Client: The target is the UPF0231 protein in the hemN 3' region of Mannheimia haemolytica.

Target sequence: MEYQFTHSIHGVVAKCSMDHEAFARWLNAEITENPSQLAPIFAEIEKCRAAFPNHYECVFEGREYSLYFDYDEVMAKANNLDAAFDDEEMEEGFQFYNEESIAFCGLDDFEKFLKAYQHFVQTYH

Starting minibinder sequence: SPNLEGLSPEERREVRQKELAWQLAILIIAAEVLERKIRRGQISREKAERLLRKYEERFRELEAEADAQALKRRAKRLLERVRALVA

Folding the sequences together gives this model.
Amino acid sequence: MEYQFTHSIHGVVAKCSMDHEAFARWLNAEITENPSQLAPIFAEIEKCRAAFPNHYECVFEGREYSLYFDYDEVMAKANNLDAAFDDEEMEEGFQFYNEESIAFCGLDDFEKFLKAYQHFVQTYH
Amino acid sequence: SPNLEGLSPEERREVRQKELAWQLAILIIAAEVLERKIRRGQISREKAERLLRKYEERFRELEAEADAQALKRRAKRLLERVRALVA
Repeated sequence: MEYQFTHSIHGVVAKCSMDHEAFARWLNAEITENPSQLAPIFAEIEKCRAAFPNHYECVFEGREYSLYFDYDEVMAKANNLDAAFDDEEMEEGFQFYNEESIAFCGLDDFEKFLKAYQHFVQTYH
Repeated sequence: SPNLEGLSPEERREVRQKELAWQLAILIIAAEVLERKIRRGQISREKAERLLRKYEERFRELEAEADAQALKRRAKRLLERVRALVA
């Protein structure tokens, strides 16, 4: 997963490589306005690792995007995808949703992404 | 590039496996939406059972062809958890 951070007059903006755009979208929508929300996420990452080999799953439901993770993988998804399943059955060929709607990465890669964001924010005054 | 004509058989297999991993991701989302509706009392038991049977059937098809072991384990655990809620 590749990423960059930039500063705008409205705050920090994250971008991620193709296939991982949903992580950038999640960060921009859920974290940049209130970065203190990272503390409970880091705490749950440590819980997932400490629980291994037992399974411990964590969900952070945001206003627009949600995170799901365990010791192995993280999924970010747009909450508006849930409406596609209200009265509909599972759709095949998920390629019609843009890559900004869902992404997966390893837990270690996700933690590195969050730490890189924190470093950028701390460095930029 | 999506051009498959220049791809080796191994490269074509890799493209197929990426597509199957995407379909497992869709199944995981569908099952998590269903779990949420069950826990919130927002779906009848009969409709939940029908959807769950369809998701379990799709998982068996994907499990047979997909290499993505972590996604398969996640989907399987999730479907088993939802099954327990409907029972």

Consultant: All structures and binding outcomes here are computed predictions, not measurements.

Client: The first variant changes the binder's I to V at position 29 and L to R at position 71. What happens?

Consultant: I29, in helix 1, rests against target K77, L81 and F85, and L71, in helix 3, against target F104. The variant ranks far higher and becomes the parent sequence. V29 keeps K77 and F85, while R71 keeps F104 and adds a salt bridge to target E73. Arginine's long stem and charged tip plausibly suit that aromatic and acidic patch, but neither mutation can be credited alone.

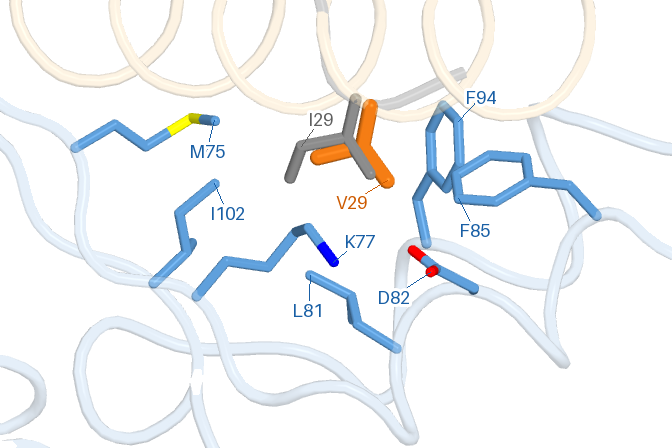
I to V at position 29 near target K77, L81 and F85, with the old side chain gray, the new one orange and target residues blue. Only one of the repeated predictions is pictured each time, with dashes for its possible hydrogen bonds; some don't hold up in repeat predictions, and the text doesn't count them.

Client: What about I to M at position 26?

Consultant: I26, in helix 1, contacts target F85 and F94. Methionine is predicted to improve binding and is carried forward. It keeps both rings and also reaches target I102 in this model, so a flexible, unbranched chain may fit this hydrophobic patch better.

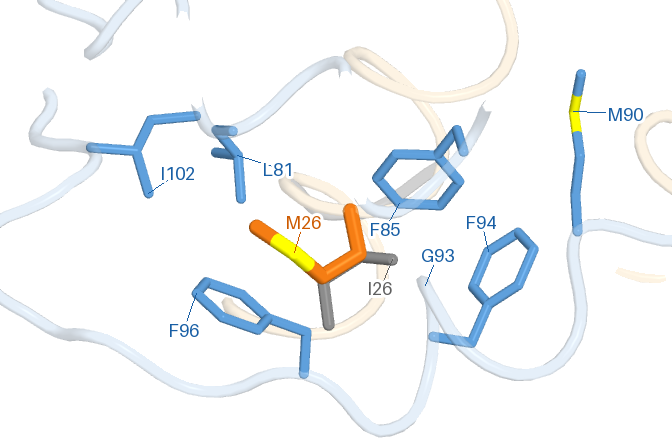
I to M at position 26, with target F85, F94 and I102.

Client: And R to Y at position 73?

Consultant: R73, in helix 3, forms a salt bridge with target D72. This variant is a poorer predicted binder. Tyrosine only grazes target H55 and D72. The bridge is gone, though the cost may instead come from a poorly accommodated ring.

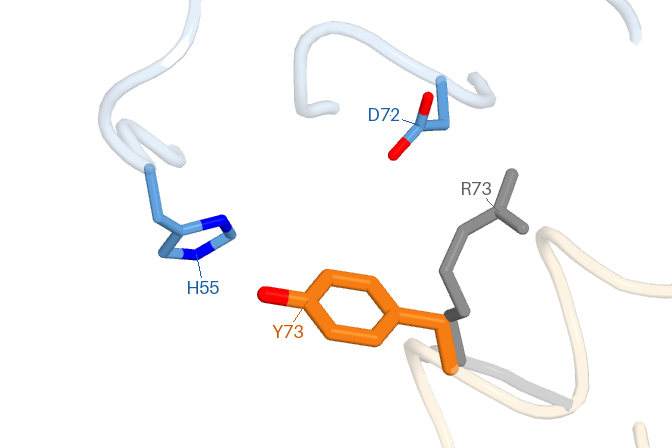
R to Y at position 73, with target H55 and D72.

Client: How does R to K at position 36 fare?

Consultant: R36, in helix 1, pairs with target D82 and lies near the like charge of target K77. The ranking is about the same, so the parent sequence stays. Lysine keeps both neighbors and adds a salt bridge to target E61, without evident benefit.

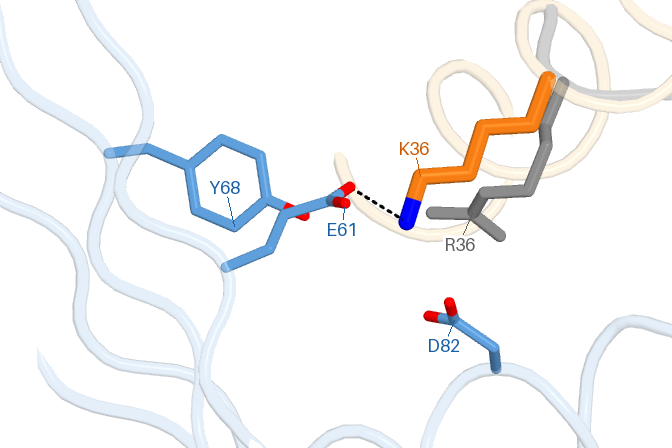
R to K at position 36, with target E61, Y68 and D82.

Client: What does W to V at position 22 do?

Consultant: W22, in helix 1, lies against target Y97 and I102. Predicted binding hardly changes, and tryptophan stays. Valine keeps Y97 but loses I102, suggesting that the large ring is dispensable.

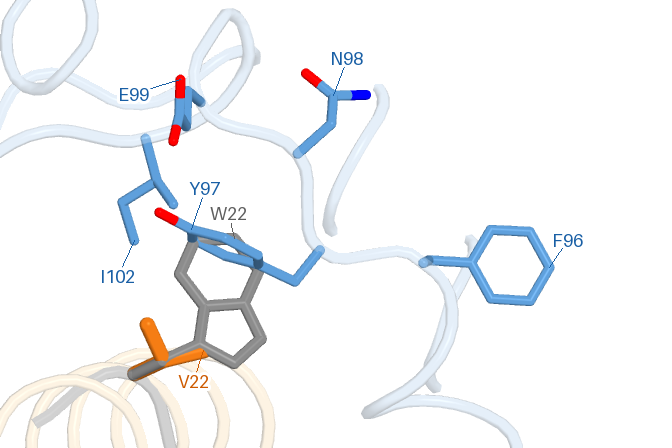
W to V at position 22, with target Y97 and I102.

Client: And R to W at position 74?

Consultant: R74, in helix 3, makes a salt bridge with target E73 and a hydrogen bond to its backbone. The calculation disfavors tryptophan. The ring touches target Y68, E73, V74, M75 and F104, but those polar bonds disappear, as does binder R71's bridge to E73. The added packing apparently cannot replace them.

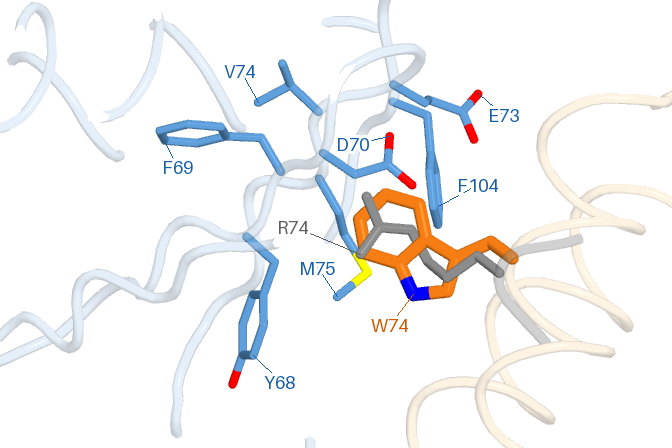
R to W at position 74, with target Y68, E73, M75 and F104.

Client: What about R to P at position 71?

Consultant: Binder R71 pairs with target E73 and leans on F104. The variant is expected to be a much weaker binder. Proline still touches F104 but cannot form the salt bridge, and with no backbone amide hydrogen it may also disturb helix 3.

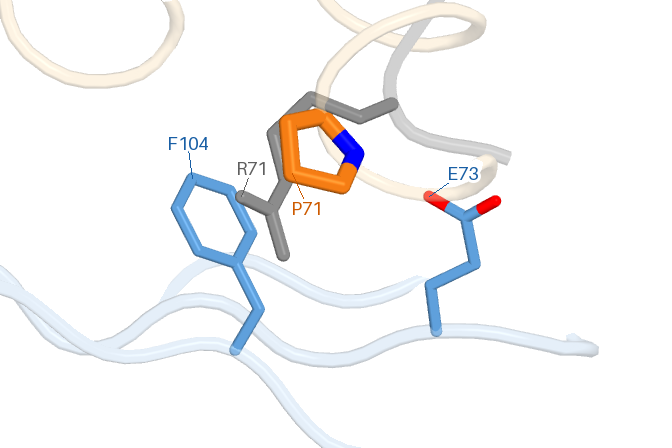
R to P at position 71, with target E73 and F104.

Client: Suppose K to R at position 18 comes with R to Y at position 74?

Consultant: K18, in helix 1, pairs with target D19, and binder R74 holds target E73. Together the mutations rank lower. R18 preserves its bridge, while Y74 lies against target D70, E73 and F104 without arginine's polar bonds. Binder R71 also loses its bridge. The resemblance to the tryptophan variant points to position 74, though this pair does not isolate it.

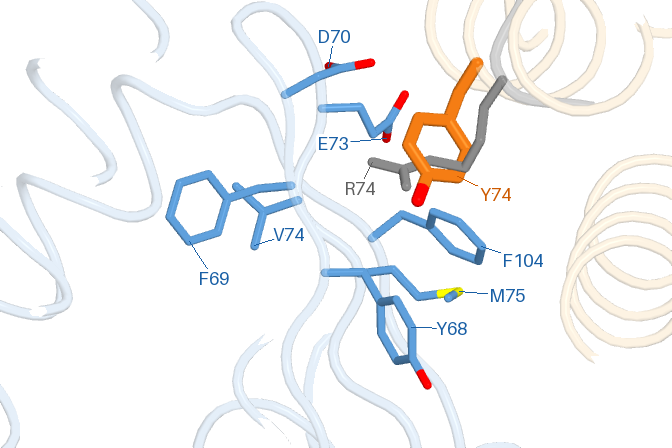
R to Y at position 74, with target D70, E73 and F104.

Client: What of R to F at position 50 with L to F at position 51?

Consultant: Both are in helix 2, where R50 has no stable target contact and L51 touches target E88. The calculation has no real preference, so neither is kept. F50 finds no steady partner and F51 only brushes target D87 and E88, an acidic stretch that probably offers aromatic rings little.

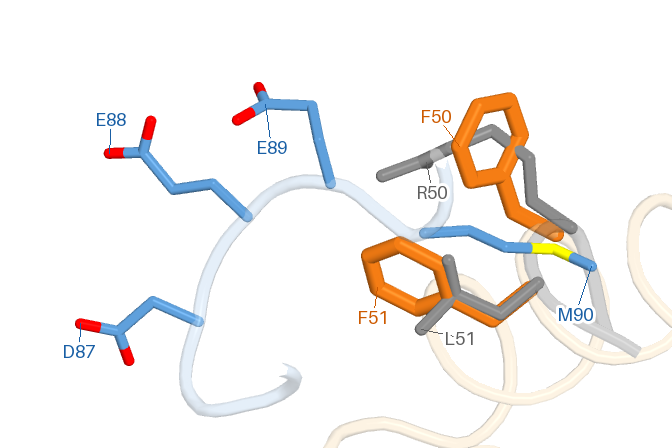
R to F at position 50 and L to F at position 51, with target D87, E88 and E89.

Client: And A to T at position 25 with K to R at position 47?

Consultant: A25, in helix 1, sits against target F104, and K47, in helix 2, touches and pairs with target E88. The combination is predicted to impair binding. T25 contacts target I102 and F104, and R47 keeps the salt bridge, so the contacts offer no clear explanation. Threonine's branched side chain may suit the helix less well, but either mutation could be responsible.

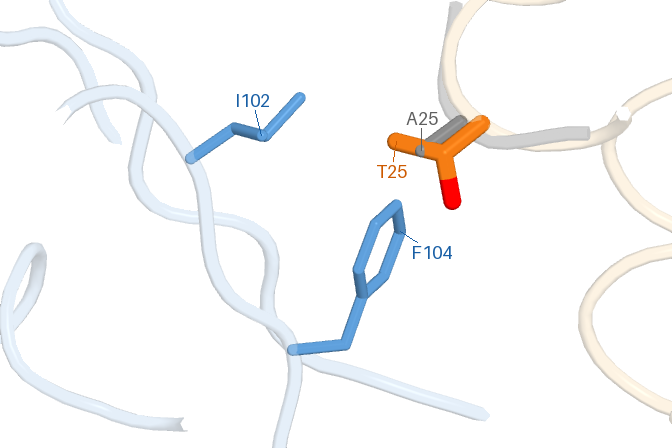
A to T at position 25, with target I102 and F104.

Client: How about E to M at position 32?

Consultant: E32, in helix 1, rests on target Y68. The variant is a better predicted binder and becomes the parent sequence. Methionine keeps Y68 and adds target M75, probably matching this largely nonpolar strand surface better than a carboxylate does.

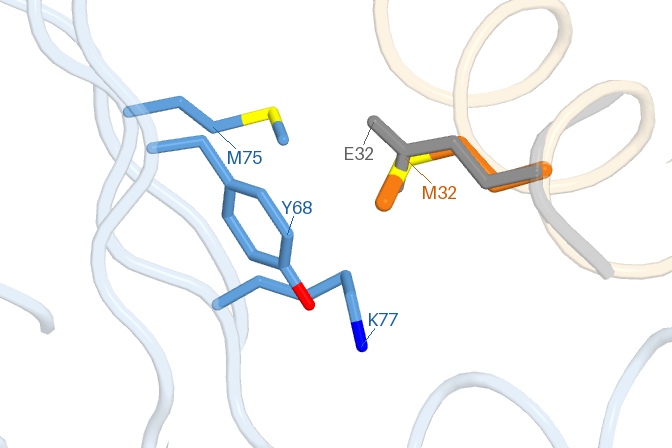
E to M at position 32, with target Y68, M75 and K77.

Client: What follows from R to A at position 73?

Consultant: Binder R73 still pairs with target D72. The variant ranks about level, and arginine stays. Alanine makes no lasting contact, so the bridge appears dispensable, and tyrosine's earlier penalty more likely reflects the ring itself.

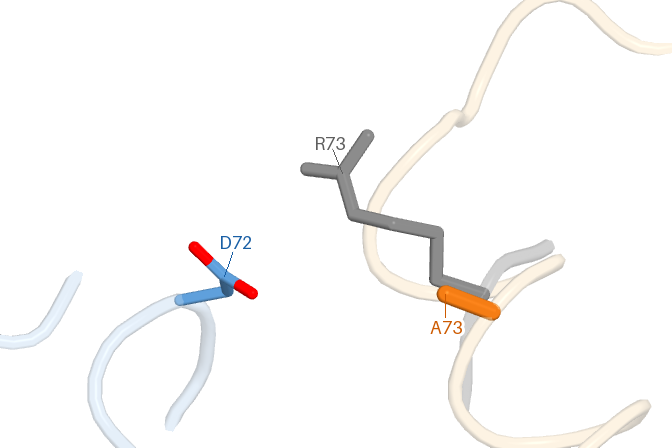
R to A at position 73, with target D72.

Client: And L to I at position 51 with R to E at position 58?

Consultant: In helix 2, L51 touches target E88 and R58 lies against target M90. This pair is strongly disfavored by the calculation. The binder cannot be placed reliably, so its new contacts are unknown. Glutamate might be repelled by the acidic residues around M90, or isoleucine might fit the helix poorly, but their effects cannot be separated.

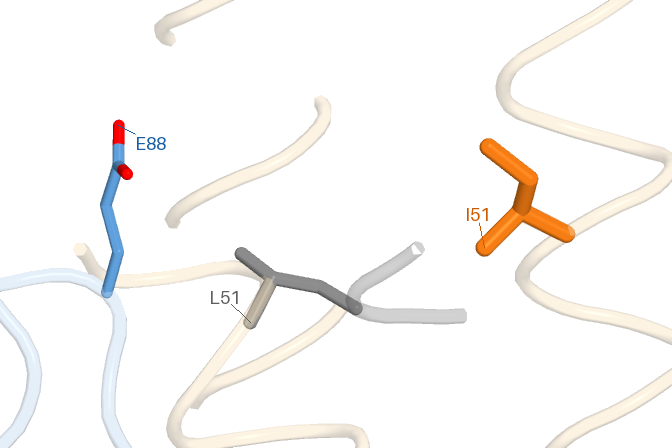
L to I at position 51 near target E88, with the variant laid onto the pose of the parent sequence.

Client: What about K to E at position 54?

Consultant: K54, in helix 2, forms a salt bridge with target E89. Predicted binding is essentially unchanged, and lysine stays. E54 touches target M90 instead, while binder K37 gains a bridge to target E88, which may offset the loss.

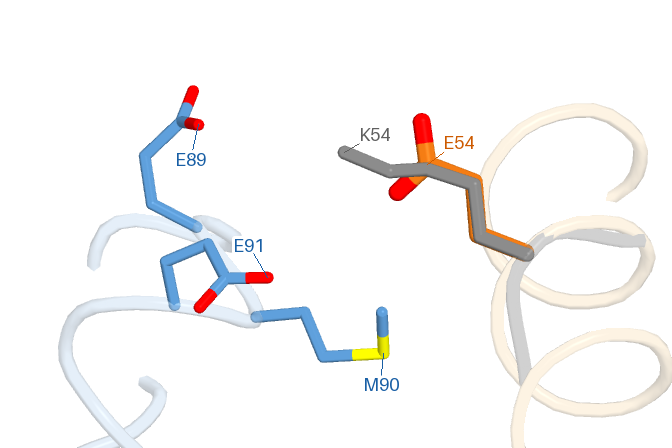
K to E at position 54, with target E89, M90 and E91.

Client: And K to E at position 54 together with R to P at position 71?

Consultant: Binder K54 pairs with target E89, and binder R71 engages target E73 and F104. The result is a poorer predicted binder. E54 has no steady partner, and P71 retains only F104. Proline is the likelier cause, since it is disfavored alone and the glutamate is not.

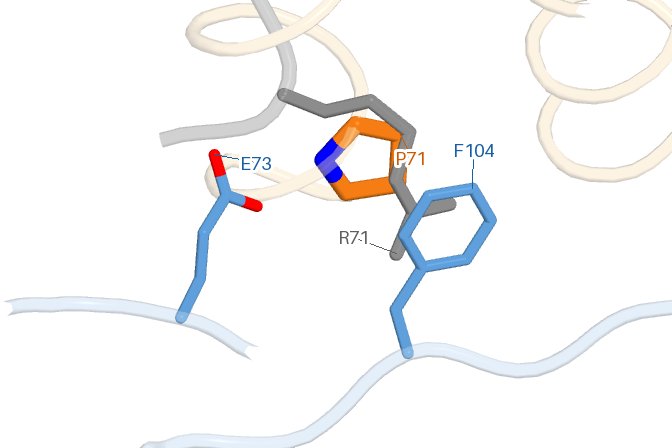
R to P at position 71, with target E73 and F104.

Client: How do R to N at position 71 and R to H at position 74 fare together?

Consultant: Both arginines form salt bridges with target E73, and R71 also touches target F104. The variant ranks far lower. N71 keeps F104 and H74 meets target M75 and F104, but neither pairs with E73. Shorter, largely neutral side chains seem unable to satisfy that carboxylate.

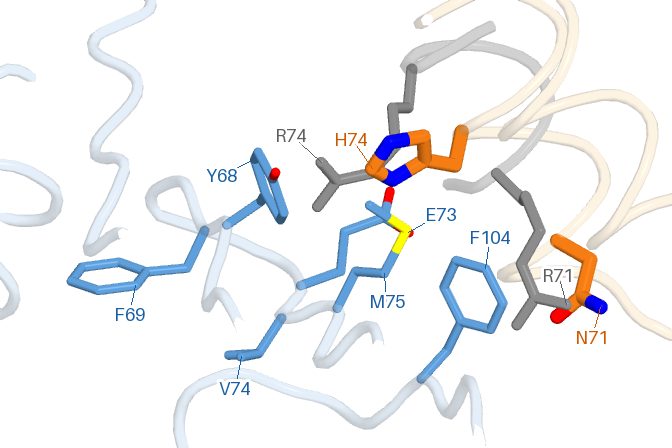
R to N at position 71 and R to H at position 74, with target E73, M75 and F104.

Client: What does R to D at position 36 do?

Consultant: Binder R36 lies against target D82 and forms a salt bridge with it. The ranking barely moves, leaving the parent sequence as it is. Aspartate has no stable contact, so this bridge also seems to contribute little.

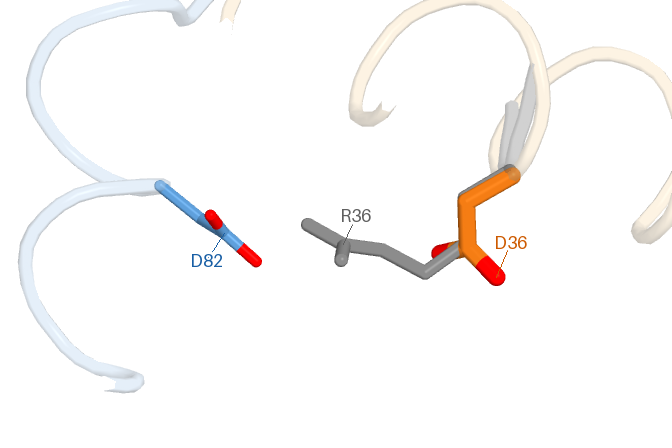
R to D at position 36, with target D82.

Client: And I to H at position 43?

Consultant: I43 sits in a binder loop with no persistent target contact. The calculation is indifferent, and the mutation is not kept. Histidine finds no partner either, which probably explains the result.

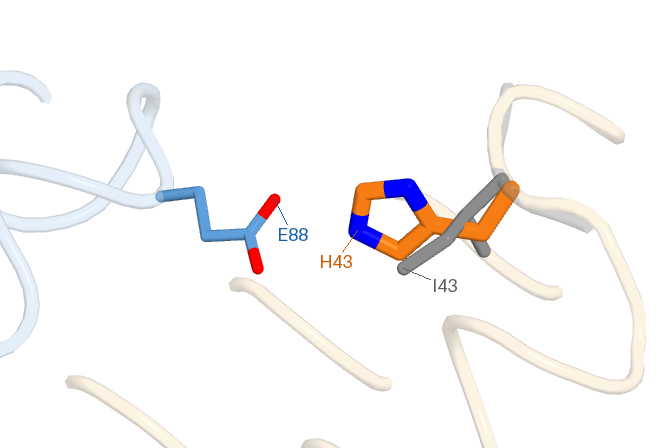
I to H at position 43, with target E88.

Client: What about K to E at position 18?

Consultant: Binder K18 pairs with target D19. The variant is expected to bind about as well, and lysine stays. Glutamate puts a like charge beside D19 without evident penalty, perhaps because water screens the pair.

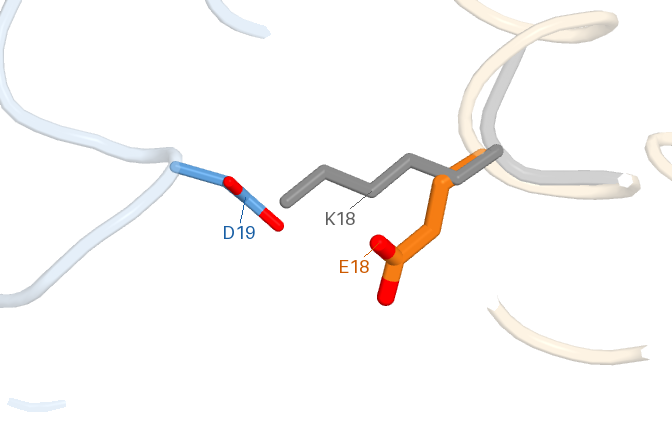
K to E at position 18, with target D19.

Client: Which design ranks highest overall?

Consultant: It carries I to M at position 26, I to V at position 29, E to M at position 32 and L to R at position 71. It ranks far higher than the start, and its interface is predicted with confidence.

Final sequence: SPNLEGLSPEERREVRQKELAWQLAMLIVAAMVLERKIRRGQISREKAERLLRKYEERFRELEAEADAQARKRRAKRLLERVRALVA

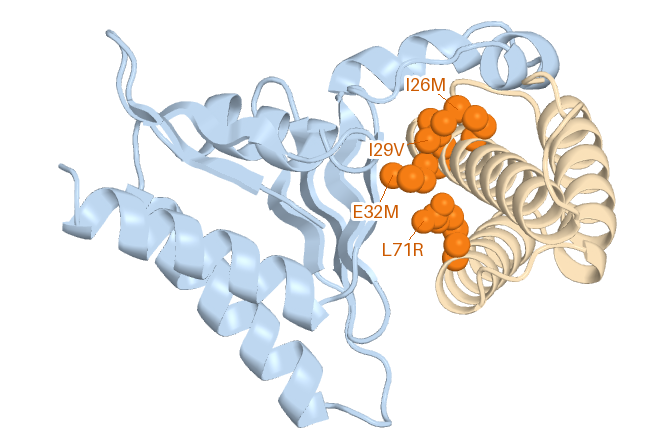
The final complex, with the target pale blue, the binder pale orange and side chains that differ from the start as orange spheres.

Client: So what does this target want from a binder?

Consultant: The predictions favor a nonpolar face on helix 1, with flexible M26 against target F85 and F94, and M32 against target Y68 and M75. Binder A25, V29, A30 and V33 fill out that face, though their individual contributions are not isolated. On helix 3, they favor long, positive side chains at positions 71 and 74, both paired with target E73.

Salt bridges from binder positions 18, 36, 54 and 73 appear individually dispensable, as does the large ring at 22. The predictions argue against proline at 71, aromatic rings at 74 and tyrosine at 73. They also disfavor T25 with R47 and, strongly, I51 with E58 and N71 with H74. Extra nonpolar contact is favored at the hydrophobic patches facing helix 1, but not at the expense of the charge pairing with target E73.